# Mutating a minibinder against a bacterial four-helix bundle

A tyrosine stood out on the target, a bacterial four-helix bundle protein, where it met a cluster of side chains from an 82-residue helical minibinder. Nothing was tested at the bench: the structures and all effects on binding were computed.

Target: MFKFTQLRAWQNARKFAVEVYRLTSEFPSDERYGLTAQIRRSSVSVSANIAEGFSRQGAKEKAQFYSIALGSLTETLSHAYIANDLGFLPSDRLQLLEEKVTDIHKMTNGLIKSAKGRTS

Starting binder: SEARDRRLFNRLLRLTRAYIEFVDDDDDDGGDDVDDRLLSTFDWYLALLRYIPRRRPSLRRPVDALIAELEAAERRFKARRS

The two are predicted to dock like this:
Amino acid sequence: MFKFTQLRAWQNARKFAVEVYRLTSEFPSDERYGLTAQIRRSSVSVSANIAEGFSRQGAKEKAQFYSIALGSLTETLSHAYIANDLGFLPSDRLQLLEEKVTDIHKMTNGLIKSAKGRTS
Amino acid sequence: SEARDRRLFNRLLRLTRAYIEFVDDDDDDGGDDVDDRLLSTFDWYLALLRYIPRRRPSLRRPVDALIAELEAAERRFKARRS
Repeated sequence: MFKFTQLRAWQNARKFAVEVYRLTSEFPSDERYGLTAQIRRSSVSVSANIAEGFSRQGAKEKAQFYSIALGSLTETLSHAYIANDLGFLPSDRLQLLEEKVTDIHKMTNGLIKSAKGRTS
Repeated sequence: SEARDRRLFNRLLRLTRAYIEFVDDDDDDGGDDVDDRLLSTFDWYLALLRYIPRRRPSLRRPVDALIAELEAAERRFKARRS
């Protein structure tokens, strides 16, 4: 049986969330329940929405949750820009996150297109 | 640099237009919870696009055009979900 853990988009979203946790471990402790929590939550939501889309039966429902995962990617990047403005996240690390977001976005769009074209 | 700014804009363009394409093709009334999540997704795309010109003023004109595309898509989505 094919499992969501075999999806490239999910595998990369999982690694992305781990990287966000690693990068934000250096944020000021004052942000533990602020920006740090916000960016970590949104990064984990990417993989969660991909997994939920995989578990849905209907092609349109699958595509809807995959598209919500794209929103979580965008939210994570928005938080990263704020972190960079505040001096918490260096610009080279922000650029790394931009590149990873772009890659996962492409993979997730691939899932959307596949779901719409797939025969049940 | 100009090349870096162009690369950033191309990423934003692809991200934004991929979402617009999905929403325009989605005629399924997914229920209130799914529709709310799709509307929140518009909000996060808009927030990102509105933030970029503050950091990279050279991108203001092309990003403003992309914001207009996204806002039009949001209006179409809301009209279909009466």

Each mutant was built on, and compared with, the best design so far, called the template. Mutated positions always belong to the binder.

## The helical face

The first mutant combined F to M at position 22, L to I at 38, Y to L at 51 and I to V at 52. F22 had rested against target A63, Q64, S67, I112 and K116, with L38 grazing that area. Y51 and I52 had leaned on the target's tyrosine, Y81, and Y51 had hydrogen-bonded to target D85. The predicted consequence for complex formation was a loss. No reliable binding arrangement emerged, and no single mutation could be blamed.

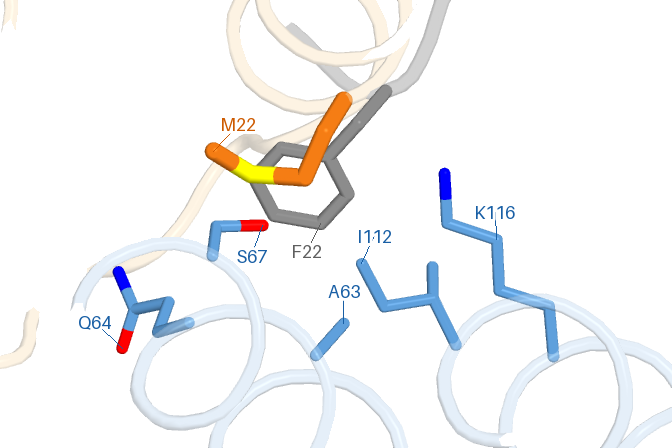
F to M at position 22 near target A63, Q64, S67, I112 and K116, with the old side chain gray, the new one orange and target residues blue. The close-ups each come from a single predicted structure, whose polar contacts are dashed; the text goes by what most predictions agree on, which may be fewer bonds.

T to L at position 41 replaced a threonine lying against target G71. Against the template, this mutant lost on predicted affinity. Its placement was uncertain, so a poor fit of leucine's forked, nonpolar tip was only a guess.

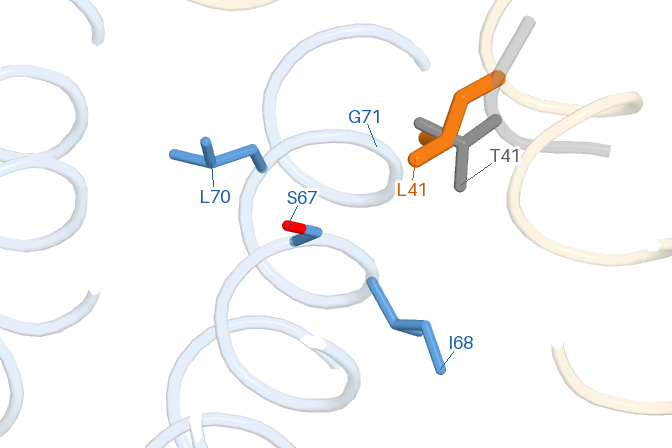
T to L at position 41 beside target S67, I68, L70 and G71.

L to Q at position 15 and Y to D at 51 altered residues touching target H105 and Y81/D85, respectively. Predicted affinity fell, and the model could not settle on a complex. Aspartate may have repelled D85, though the glutamine could also have hurt.

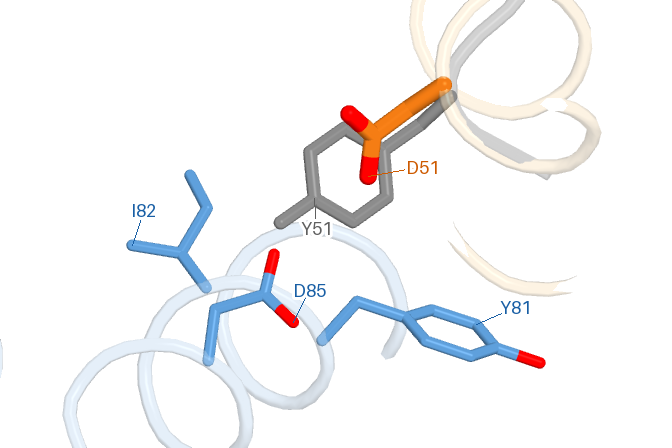
Y to D at position 51, overlaid on the earlier design's pose, near target Y81, I82 and D85.

W to H at position 44 shrank a ring that had covered target T74, E75, S78 and H79. The result was a large predicted gain, making this the template. H44 sat against target G71 and hydrogen-bonded to E75, while binder R11 gained a bond to target T102. A smaller, polar ring probably suited the acidic neighbor better.

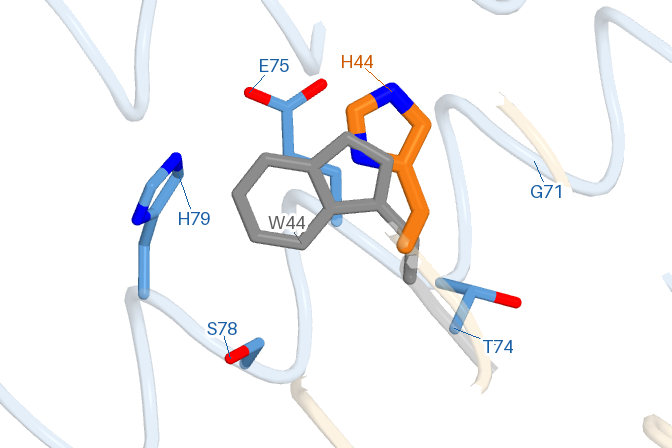
W to H at position 44 among target G71, T74, E75, S78 and H79.

## Helix 1 and the adjoining helix 2

R to I at position 11 removed an arginine that had formed a salt bridge with target E98 and bonded to T102. The mutant lost heavily on predicted affinity. Isoleucine still touched E98 but could make neither polar interaction, the likely cause.

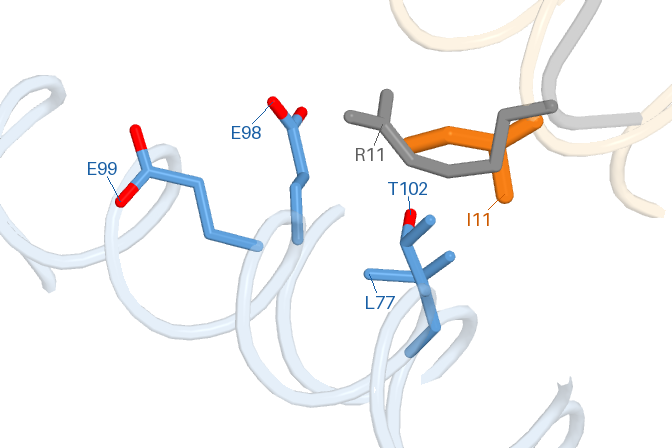
R to I at position 11 near target E98, E99 and T102.

Next came R to Q at position 4, which had no lasting target contact, and V to I at 34, which lay on target Q64 and F65. Predicted affinity rose, and both were kept. The contact partners were unchanged and did not explain the gain, though isoleucine may have filled the space better.

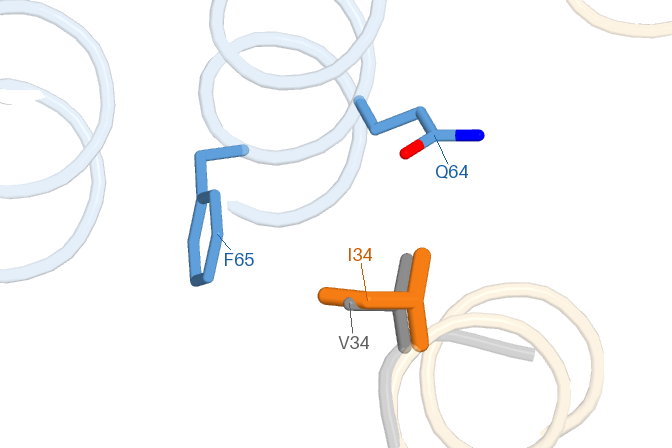
V to I at position 34 against target Q64 and F65.

One mutant carried R to F at position 11, R to H at 37, L to F at 48 and I to L at 52. On the target, R11 had held E98 and T102, R37 had bonded to N49, L48 had covered T74, L77, S78 and Y81, and I52 had touched Y81. The predicted effect was a large loss. F11 touched target V101 instead, H37 lacked the N49 bond, L52 left Y81, and F48 kept its predecessor's partners. Losing R11 had hurt before and probably contributed.

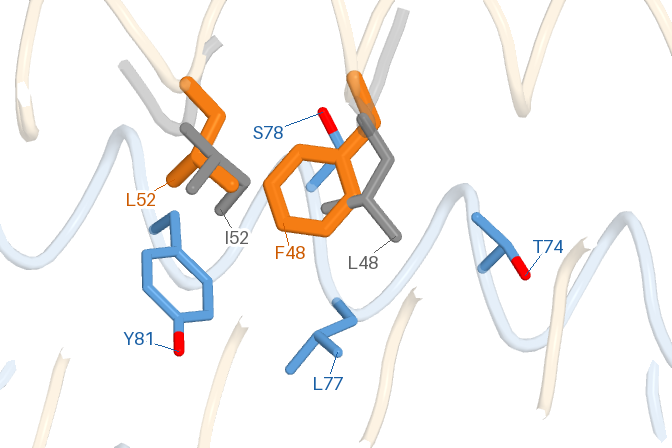
L to F at position 48 and I to L at 52 beside target T74, L77, S78 and Y81.

A to D at position 18, where alanine had just brushed target H105 and N109, came with D to N at 64, which made no stable contact. This mutant won on predicted affinity and became the template. D18 hydrogen-bonded to both target residues, a plausible source of the gain, although it was never tested alone.

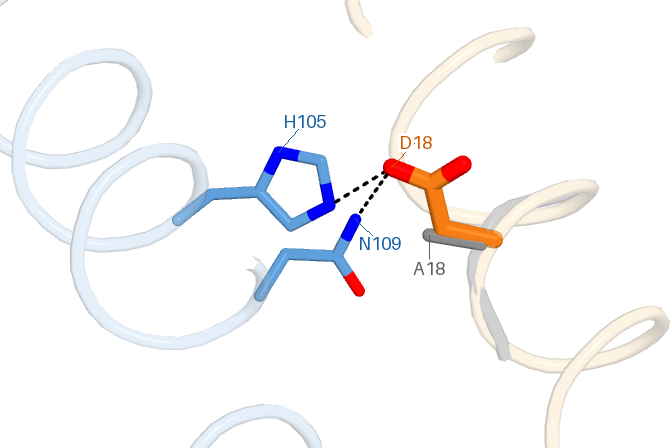
A to D at position 18 facing target H105 and N109.

L to M at position 15 and Y to F at 45 changed residues lying on target H105 and T74, respectively. Predicted affinity held steady, so the template stayed. M15 also reached target T74 and V101, and F45 remained on T74, suggesting the tyrosine hydroxyl mattered little.

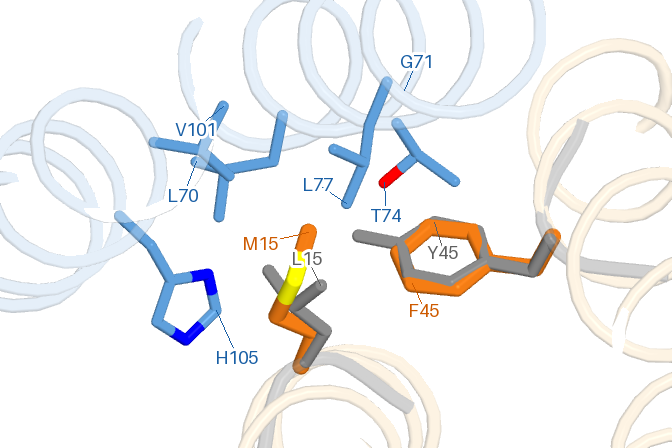
L to M at position 15 and Y to F at 45 near target T74, V101 and H105.

## The loop and helix 2

G to D at position 30 added a side chain where the loop had skimmed target Q64. The consequence was a large predicted loss. D30 paired with target K60 and bonded to Q64, but the salt bridges from binder D27 to K60 and binder R11 to target E98 disappeared. The loop may have needed glycine's flexibility.

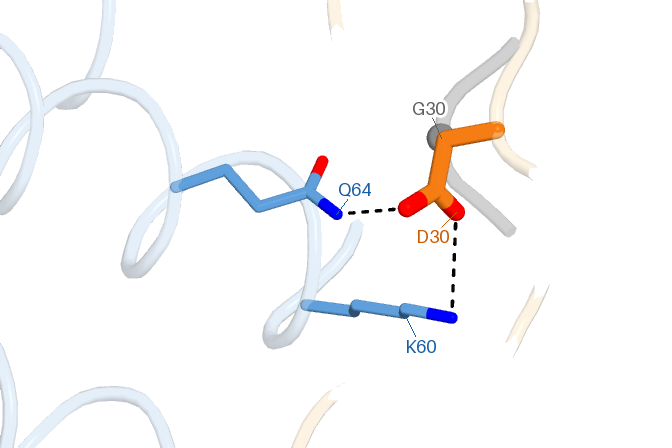
G to D at position 30 near target K60 and Q64.

Y to R at position 51 replaced a ring that had touched target Y81 and I82 and bonded to D85. This mutant lost badly on predicted affinity. R51 formed a salt bridge with D85 but gave up I82, suggesting that charge pairing could not replace the ring's fit.

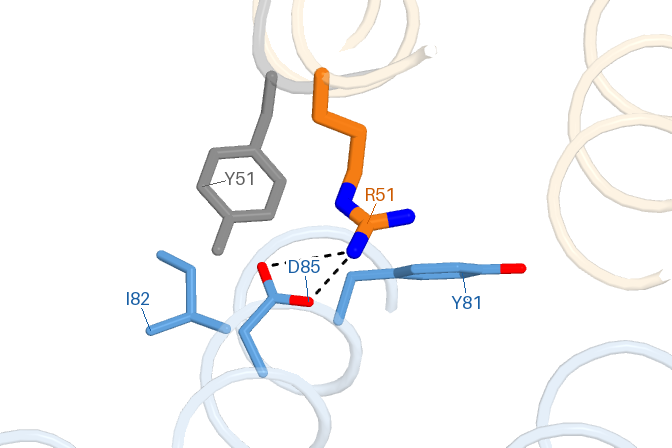
Y to R at position 51 beside target Y81, I82 and D85.

T to Q at position 41 lengthened a residue that now only grazed target S67, I68 and G71. Predicted affinity held steady, and the template was retained. Q41 settled on I68. Its flexible, polar chain may have been easier to accommodate than leucine, although leucine had been tried on an earlier template.

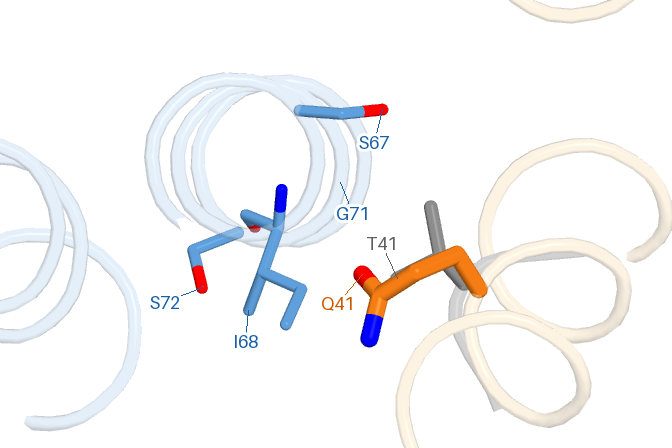
T to Q at position 41 near target S67, I68, G71 and S72.

I to F at position 34 enlarged the residue on target Q64 and F65. The prediction was a loss. F34 also reached target E61, but binder R11 and D18 lost their bonds to target T102 and H105, as though the ring had shifted the binder.

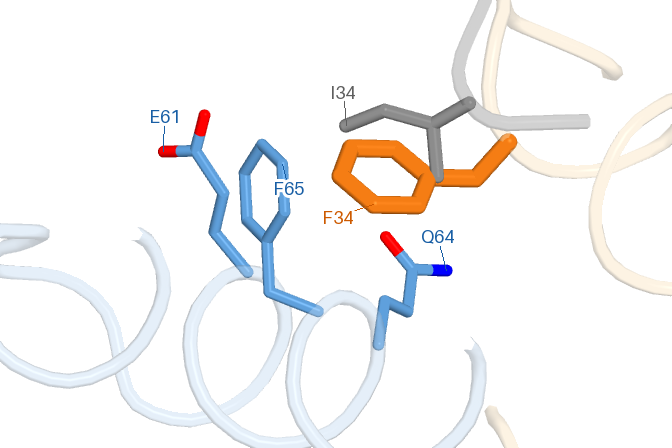
I to F at position 34 against target E61, Q64 and F65.

## The flanks of the site

F to K at position 22 came with A to E at 47. F22 had lain on target A63, Q64, S67 and K116, while A47 had scarcely met S78. The mutant lost heavily on predicted affinity. E47 remained marginal, whereas K22 turned to target N109 and I112, and binder D18 lost its bonds to H105 and N109. Lysine may have both vacated the ring's site and displaced D18.

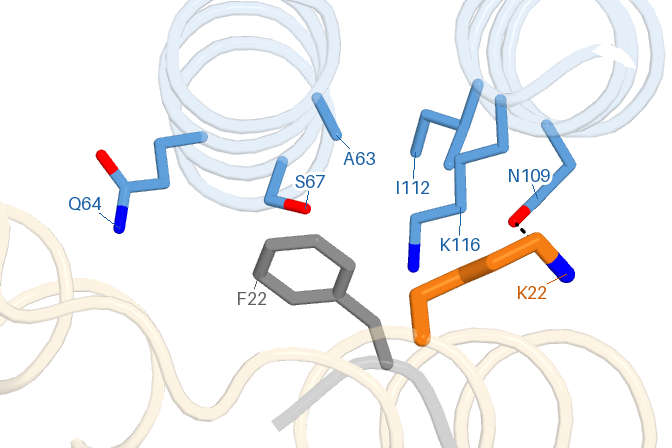
F to K at position 22 among target A63, Q64, S67, N109, I112 and K116.

L to Y at position 48 and R to Y at 55 changed two neighbors of target Y81. L48 had also covered T74, L77 and S78, and R55 had bonded to Y81's backbone, N84 and D85. Predicted affinity fell sharply. Y48 lost S78, and Y55 touched Y81 and N84 without the hydrogen bonds or salt bridge. Either change could have been responsible.

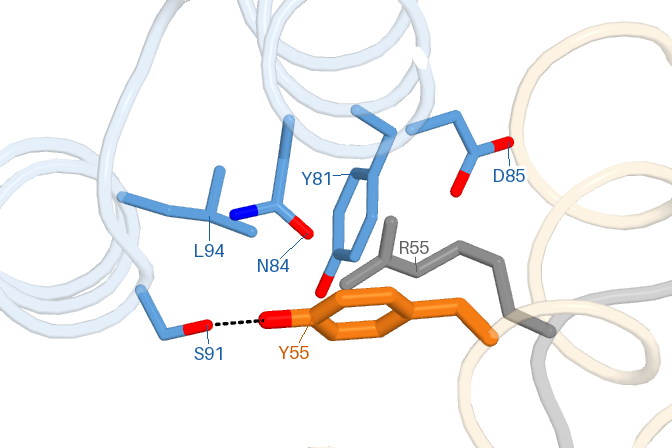
R to Y at position 55 near target Y81, N84 and D85.

L to I at position 8, on the fringe of target Y81 and E98, was paired with R to A at binder position 81, which had no persistent contact. No clear difference was predicted, and neither was kept. Both positions stayed peripheral, which probably explained the tie.

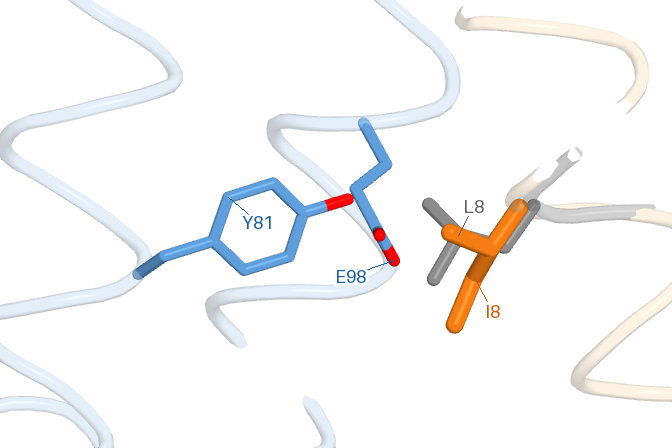
L to I at position 8 near target Y81 and E98.

L to F at position 15 and L to M at 38 altered residues resting on target H105 and Q64/I68, respectively. This mutant lost on predicted affinity. M38 kept the same partners and F15 added target V101, but binder D18 lost its H105 bond. A rigid ring may have crowded a spot that tolerated methionine.

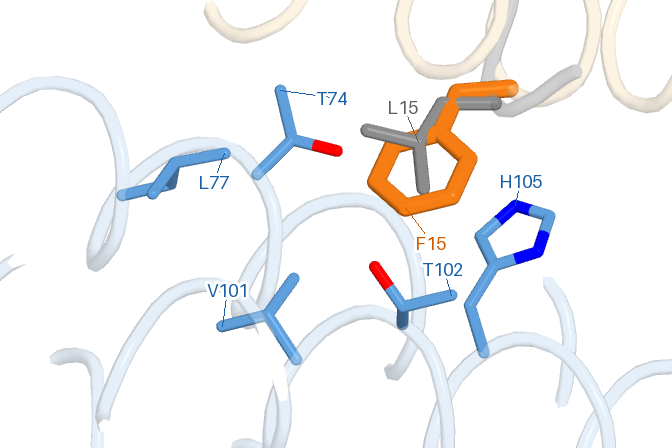
L to F at position 15 near target T74, V101 and H105.

Another mutant combined D to E at position 28, G to D at 31, D to R at 36 and T to Q at 41. D28 had touched target K60, T41 had grazed S67, I68 and G71, and the others had no regular partners. Predicted affinity rose, and all four were kept. Q41 lay on I68, the other new residues made no lasting contact, and binder D26 replaced D27 in pairing with K60. Since Q41 alone had tied, the gain presumably involved the other mutations, but the contacts did not show how.

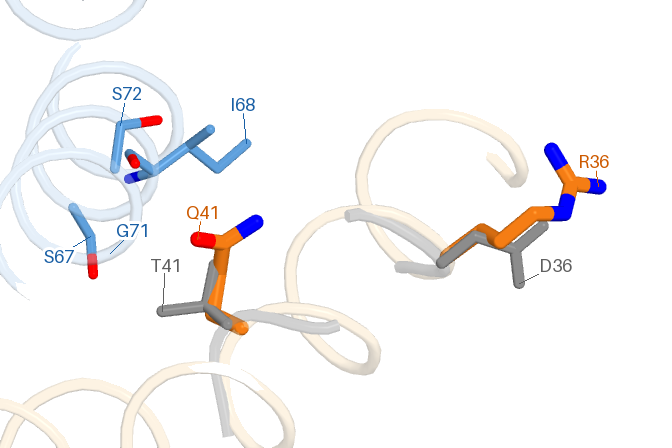
T to Q at position 41 and D to R at 36, with target S67, I68, G71 and S72.

## What the target asked of a binder

That last mutant was the best overall, with a confidently modelled interface and far better predicted binding than the start.

Final binder: SEAQDRRLFNRLLRLTRDYIEFVDDDDEDGDDDIDRRLLSQFDHYLALLRYIPRRRPSLRRPVNALIAELEAAERRFKARRS

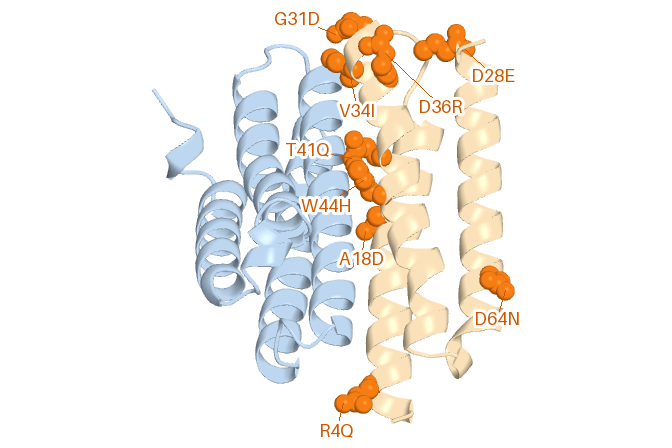
The final complex, with the target pale blue, the binder pale orange and side chains that differ from the start as orange spheres.

The clearest single-mutation evidence in the predictions favored histidine over tryptophan at binder position 44 beside target E75, arginine at 11 for target E98 and T102, tyrosine at 51 for target Y81 and D85, and glycine at loop position 30. Position 34 did better with a mid-sized aliphatic side chain than with a ring.

Combined mutants gave weaker support for aspartate at 18 facing target H105 and N109, phenylalanine at 22 by target A63 and K116, and leucine at 48 with arginine at 55 around target Y81. Position 15 accepted leucine or methionine, and 41 accepted threonine or glutamine.

The predictions argued against leucine at 41, extra aromatic bulk at 15, 34 or 48, and trading established interactions for a new salt bridge. Several mutants gained a local contact while losing others across the interface, and were predicted to bind worse.